Side-chain replacements in a nanobody against acyl carrier protein

The target is a bacterial acyl carrier protein: MITESNRRVVKYMDEIFNKVKKIVADQLSVNEADVQIDSTFIDDLGADSLDIVELIMAFEEEFEIEIPDDAAEKIKTVKDAVDYIEKQK

The starting nanobody, numbered sequentially along its chain, is: QVQLQESGGGLVQAGGSLRLSCAASGTTRRFLAMGWYRQAPGKEREFVATITRLGDTNYADSVKGRFTISRDNAKNTVYLQMNSLKPEDTAVYYCAVIIKIGPRRGDYETYWGQGTQVTVSS

Computed backbone of the complex, before any changes:
Amino acid sequence: MITESNRRVVKYMDEIFNKVKKIVADQLSVNEADVQIDSTFIDDLGADSLDIVELIMAFEEEFEIEIPDDAAEKIKTVKDAVDYIEKQK
Amino acid sequence: QVQLQESGGGLVQAGGSLRLSCAASGTTRRFLAMGWYRQAPGKEREFVATITRLGDTNYADSVKGRFTISRDNAKNTVYLQMNSLKPEDTAVYYCAVIIKIGPRRGDYETYWGQGTQVTVSS
């Protein structure tokens, strides 16, 4: 059962995921439908090492956050990005 | 304005080692990668090594296993440790920084240092 507190968290995570999905699809020239929460940037979505840096910079700009290099190194999947962004808000 | 200052070049005997340093100053917020290129007399400038903001490294085949690129984020400084040097490594070594200049994929600009001479004698 979704309580009011859980409902707000689910809605907020969906908003983050939708923005991340659009950024990833645009930057990597893939269909949004192919960007799933468990997608890896390199193996599943075809990113190279410079693409990862560009994605991190795009996330920082969109969400108005700072992603330190040591945190960015741990972001391998769409879920990793969504989880990090959620923790910063 | 990005400004690059190389150091550490010099004369060394074959088999020796040198460590190059390059300090970047100015606006570095949009850094994608830093690296080293070299140019021998009468030849085109060629790629040696790069390291991305996230630490991923790439090397030319001719230096792989002998050279190591590394980075100190606190100082915006990149290093090139050159071991087992050969006379064919003799060149001017240029520091490079790759900076994102626009919103689109591939909107990059490369900024170059003035170069530092490395000479490897037989």

Every structure and binding outcome here comes from computation, not measurement.

Problem: The starting design is the first parent. How does it respond to D56->T/K100->N?

Solution: Predicted affinity is lower. In the parent, CDR2 residue D56 rests against the target's S49, and CDR3 residue K100 forms a salt bridge with the target's E54. Neutral asparagine cannot supply that charge, but the variant has no reliable pose, and either replacement could be responsible.

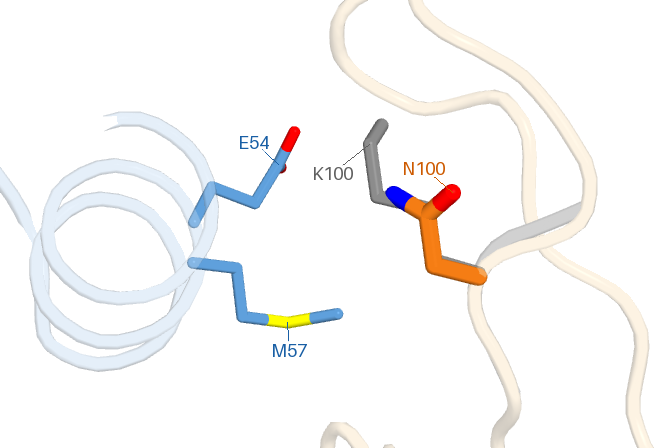
K100->N is laid onto the parent's pose near target E54 and M57, with the old side chain gray, the new one orange and target residues blue. Only one of the repeated predictions is pictured each time, with dashes for its possible hydrogen bonds; the description keeps to bonds found in a majority of the models.

Problem: What does L54->V do in CDR2?

Solution: It is predicted to be tolerated, with no clear gain, so the parent stays. Valine keeps leucine's contacts with the target's I52, V53 and A72 and adds E73. A smaller hydrophobic side chain seems to serve equally well.

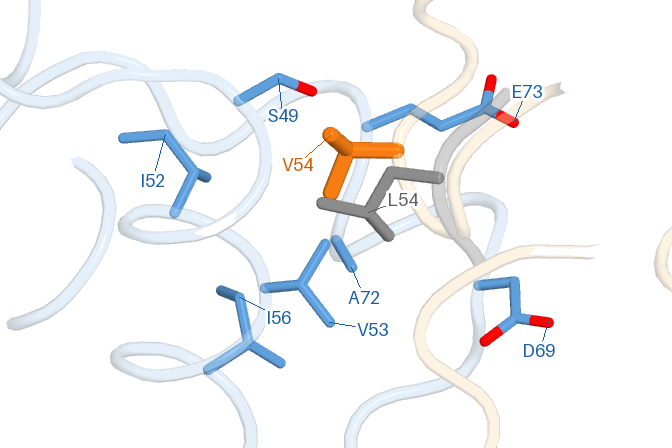
L54->V is shown near target I52, V53, A72 and E73.

Problem: How does L54->M/R105->H fare?

Solution: This variant is predicted to bind more weakly. Its placement is uncertain, but in the parent, CDR3 residue R105 pairs with the target's D51. Histidine is shorter and mostly uncharged at neutral pH, so it may lose that salt bridge, although methionine could also contribute.

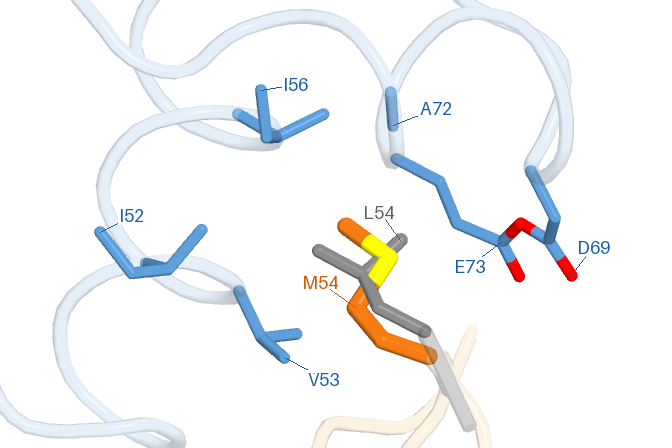
L54->M is shown near target I52, V53 and A72.

Problem: What follows from R53->I/R105->K?

Solution: The pair is predicted to be damaging, and no dependable pose emerges. The parent's R53, in CDR2, touches the target's V53, forms salt bridges with E60 and D69, and hydrogen bonds to the I67 backbone. Isoleucine can make none of these polar links, whereas lysine keeps the charge at 105. That suggests position 53 as the cause, without isolating it.

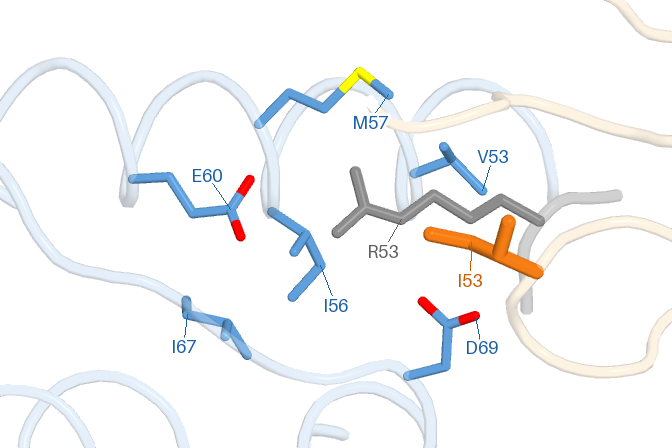
R53->I is shown near target E60, I67 and D69.

Problem: What about R53->L alone?

Solution: Predicted affinity is lower, and the complex cannot be modelled with confidence. Leucine could still offer a nonpolar surface to the target's V53, so the loss probably reflects arginine's charge and hydrogen bonding, which suit the acidic E60 and D69.

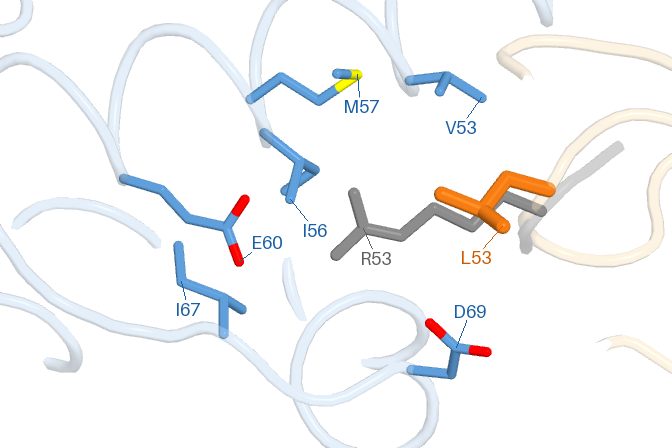
R53->L is shown near target V53, E60 and D69.

Problem: What is the effect of K100->N by itself?

Solution: The nanobody is predicted to bind more weakly, again without a trustworthy pose. Asparagine lacks both the reach and the charge that lysine brings to the target's E54. This replacement could account for the first step's result without D56->T.

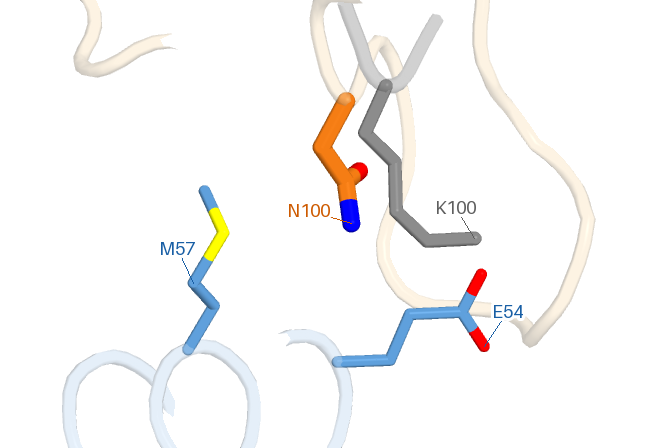
K100->N is shown near target E54 and M57.

Problem: How does the parent take L54->N?

Solution: The change is predicted to be tolerated, and the parent is retained. Asparagine touches only the target's A72, giving up leucine's contacts with I52 and V53. Those hydrophobic contacts apparently matter little here.

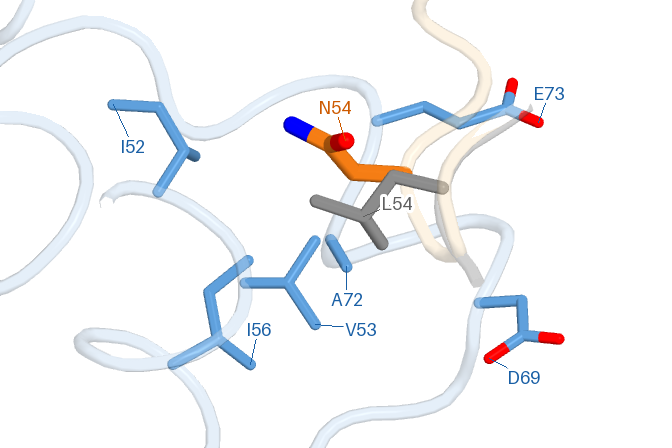
L54->N is shown near target I52, V53 and A72.

Problem: What comes of F31->I/G106->I?

Solution: Predicted affinity is lower, with no well-defined pose. F31 in CDR1 only grazes the target's V53 and M57, and G106 in CDR3 only grazes E54, so contacts do not explain the result. Replacing an aromatic ring or a flexible glycine might disturb the nanobody's loops.

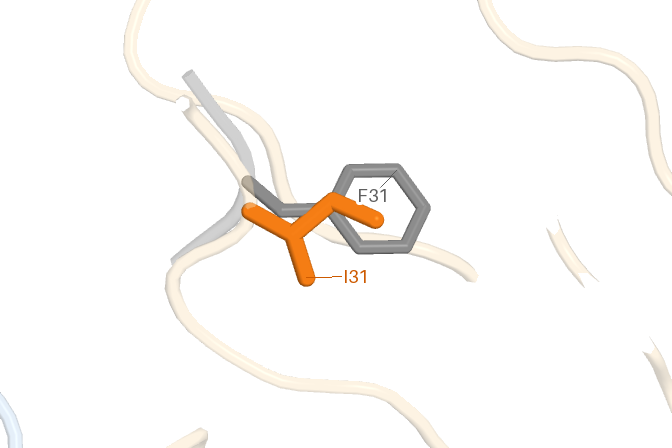
F31->I is shown, with no target residue close enough to be drawn.

Problem: What happens with R105->K alone?

Solution: It is predicted to be advantageous, and this variant becomes the parent. Lysine keeps the salt bridge with the target's D51 and adds a hydrogen bond to the Q27 backbone. Elsewhere, CDR1 residue R29 engages the target's E60 and I67 backbone, while framework residue R71 loses its salt bridge with D69. The gain may thus involve a wider adjustment. It also points to R53->I as the harmful member of the earlier pair.

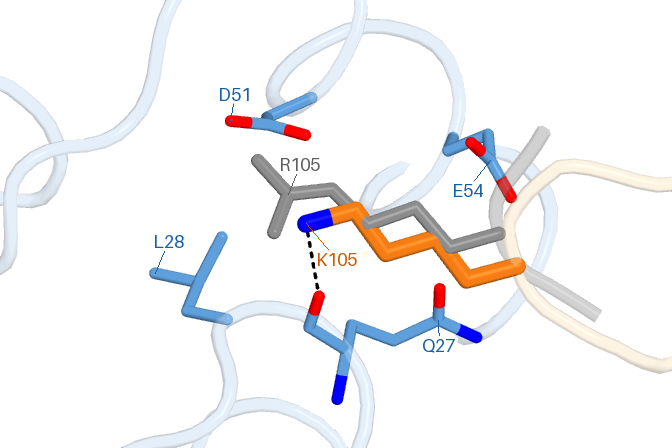
R105->K is shown near target Q27, D51 and E54.

Problem: How does the new parent respond to R29->Y/D56->N?

Solution: Together they are predicted to be damaging, leaving the pose unresolved. Tyrosine cannot reproduce R29's salt bridge with the target's E60, and asparagine alters the side chain beside the target's S49. The lost positive charge is a plausible cause, but neither replacement is tested alone.

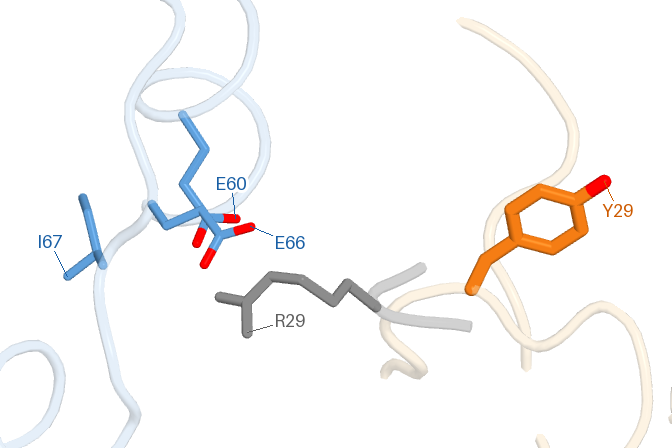
R29->Y is shown near target E60, E66 and I67.

Problem: What does K100->S do?

Solution: Predicted affinity is much lower, and no credible pose is found. In this parent, K100 pairs with the target's E54 and lies against M57. Serine, like asparagine, is short and neutral, supporting the inference that this site needs a long, positive side chain.

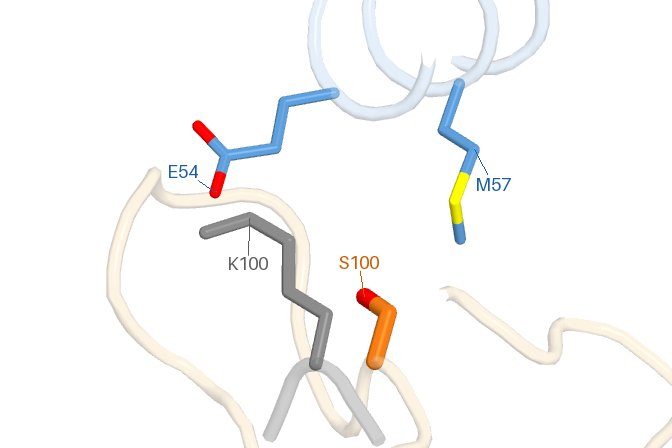
K100->S is shown near target E54 and M57.

Problem: How does R29->A/G106->T turn out?

Solution: The variant is predicted to bind far more weakly and cannot be placed reliably. Alanine removes the side chain linking R29 to the target's E60 and I67, while threonine may constrain CDR3 near the target's E54. Both positions have now been changed in unfavorable pairs, but their separate effects remain unknown.

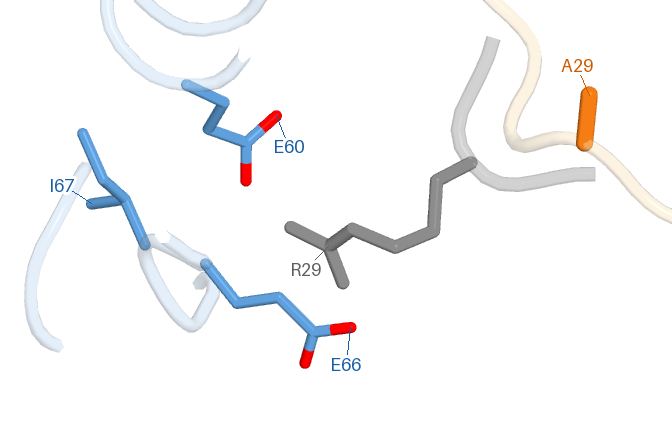
R29->A is laid onto the parent's pose near target E60, E66 and I67.

Problem: What is the result of L54->A/K100->N?

Solution: The combination is predicted to be severely damaging, with an uncertain pose. Alanine shortens a side chain that touches the target's V53, D69 and A72. Since position 54 accepted valine and asparagine, and K100->N was unfavorable alone, losing the salt bridge with the target's E54 is the likelier cause.

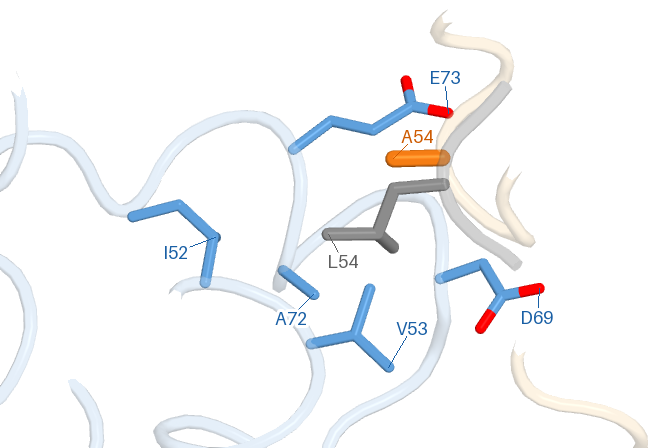
L54->A is laid onto the parent's pose near target V53, D69 and A72.

Problem: What does L32->I do in CDR1?

Solution: It is predicted to be tolerated, and the parent is unchanged. Leucine touches the target's L50, V53 and M57, whereas isoleucine reaches only M57. That remaining hydrophobic contact may be sufficient.

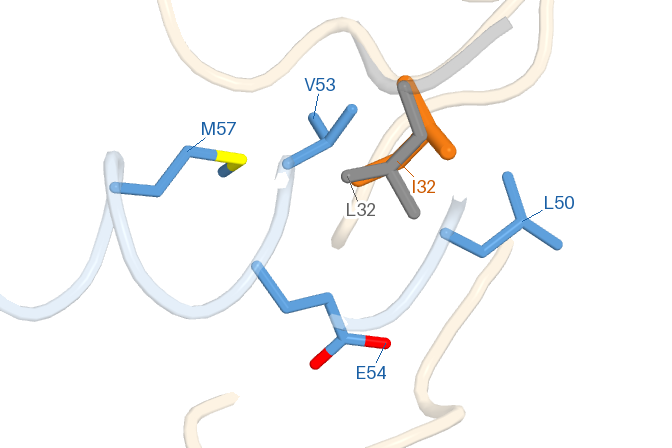
L32->I is shown near target L50, V53 and M57.

Problem: How does T52->L/P103->V fare?

Solution: This variant is predicted to bind much more tightly and becomes the parent. In CDR2, T52 only brushes the target's S49, L50 and V53, whereas leucine settles against S49 and L50. In CDR3, P103 skims the target's Q27, whereas valine meets I23, E61 and E62. CDR1 also rearranges: R29 trades the target's E60 and I67 for E61, and R30 engages D69 and the I67 backbone. Closer nonpolar packing probably helps, though the credit cannot be divided.

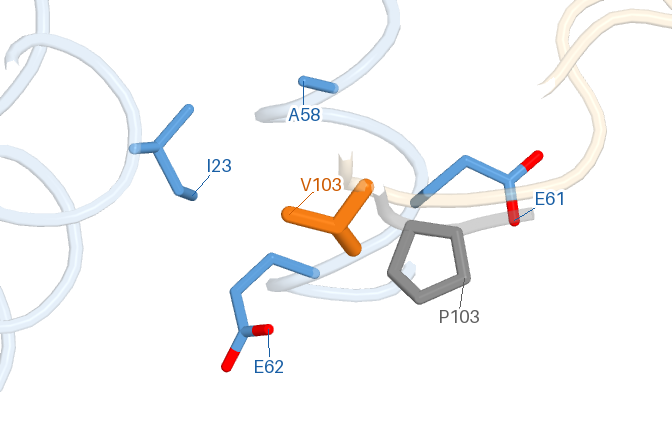
P103->V is shown near target I23, E61 and E62, with the old binder laid onto the new pose.

Problem: What follows from R30->Y/L32->T in CDR1?

Solution: Predicted affinity is far lower. Tyrosine lies against the target's M57, giving up R30's salt bridge with D69 and hydrogen bond to I67. Threonine touches the target's V53 in place of leucine's L50, E54 and M57. Lost charge, reduced hydrophobic contact or both could be responsible.

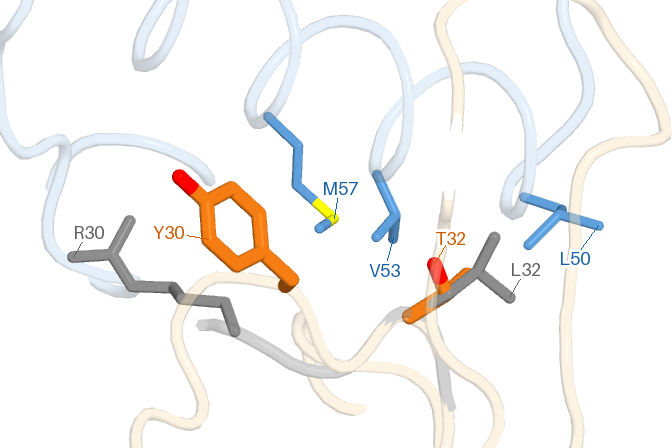
R30->Y/L32->T is shown near target L50, V53 and M57, with the old binder laid onto the new pose.

Problem: What about R30->K/Y108->V?

Solution: The pair is predicted to be advantageous and is carried forward. Lysine exchanges R30's links to the target's I67 and D69 for a salt bridge with E66, in a target loop. In CDR3, valine loses Y108's hydrogen bond to the target's E54 and scarcely reaches it. Position 30 keeps an acidic partner, but the contacts do not clearly explain the gain or show which replacement provides it.

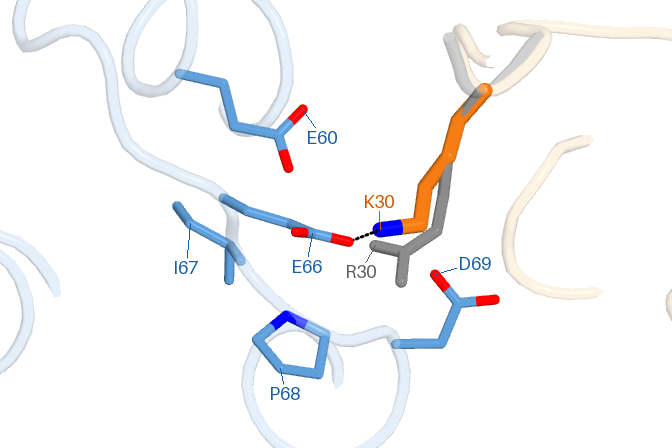
R30->K is shown near target E66, I67 and D69.

Problem: What is the effect of L32->Y/R53->P?

Solution: The nanobody is predicted to bind far more weakly, with no convincing pose. Proline cannot make R53's links to the target's E60, D69 and I67, and may distort CDR2. Tyrosine adds bulk where L32 meets the target's E54 and M57. The earlier R53->L result implicates position 53, without clearing tyrosine.

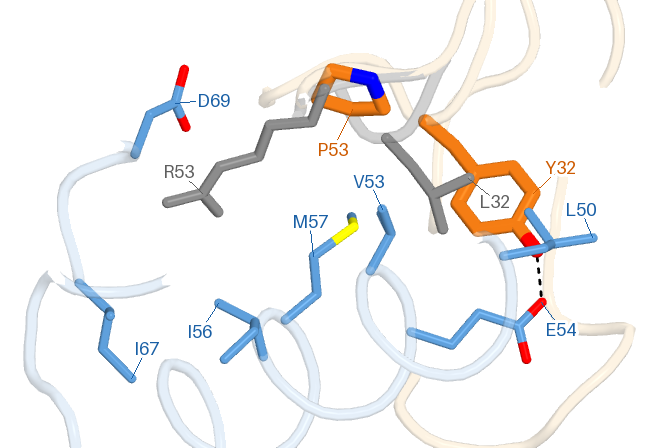
L32->Y/R53->P is shown near target V53, E54, M57, I67 and D69.

The best design carries R30->K/T52->L/P103->V/R105->K/Y108->V. It has a confidently modelled interface and is predicted to bind much more tightly than the starting nanobody.

Its sequence is: QVQLQESGGGLVQAGGSLRLSCAASGTTRKFLAMGWYRQAPGKEREFVATILRLGDTNYADSVKGRFTISRDNAKNTVYLQMNSLKPEDTAVYYCAVIIKIGVRKGDVETYWGQGTQVTVSS

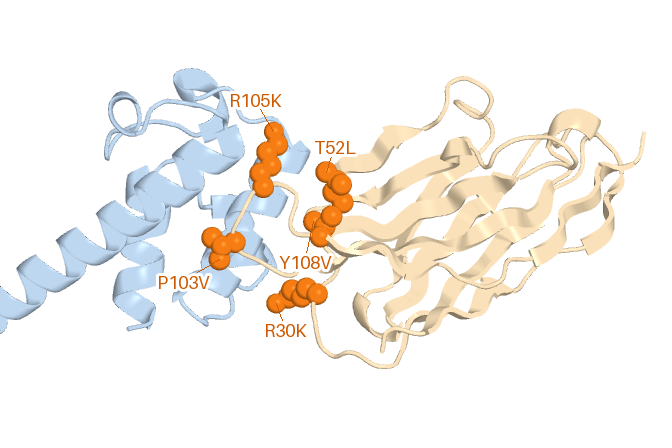
The final complex shows the target in pale blue and the binder in pale orange, with side chains that differ from the start as orange spheres.

Against this acidic, largely helical surface, the predictions favor long, positive side chains. The strongest evidence is for binder R53, facing the target's E60, D69 and I67 backbone, and binder K100, facing E54. Binder R29, K30 and R104 add salt bridges with the target's E61, E66 and D26, though none is tested alone. Lysine is preferred to arginine at binder position 105, which ends up beside the target's D26 and Q27.

Among these charges, the predictions favor moderately sized aliphatic residues: binder L52 against the target's S49, L50 and V53, binder V103 near I23, and leucine or isoleucine at binder position 32 against M57. Binder position 54 is more permissive, accepting valine or asparagine. The predictions argue most clearly against neutral replacements at binder positions 53 and 100. Less certainly, since the evidence comes from pairs, they discourage removing the charge at 29, 30 or 105 and enlarging G106, whose backbone hydrogen bonds to the target's E54 in the final model.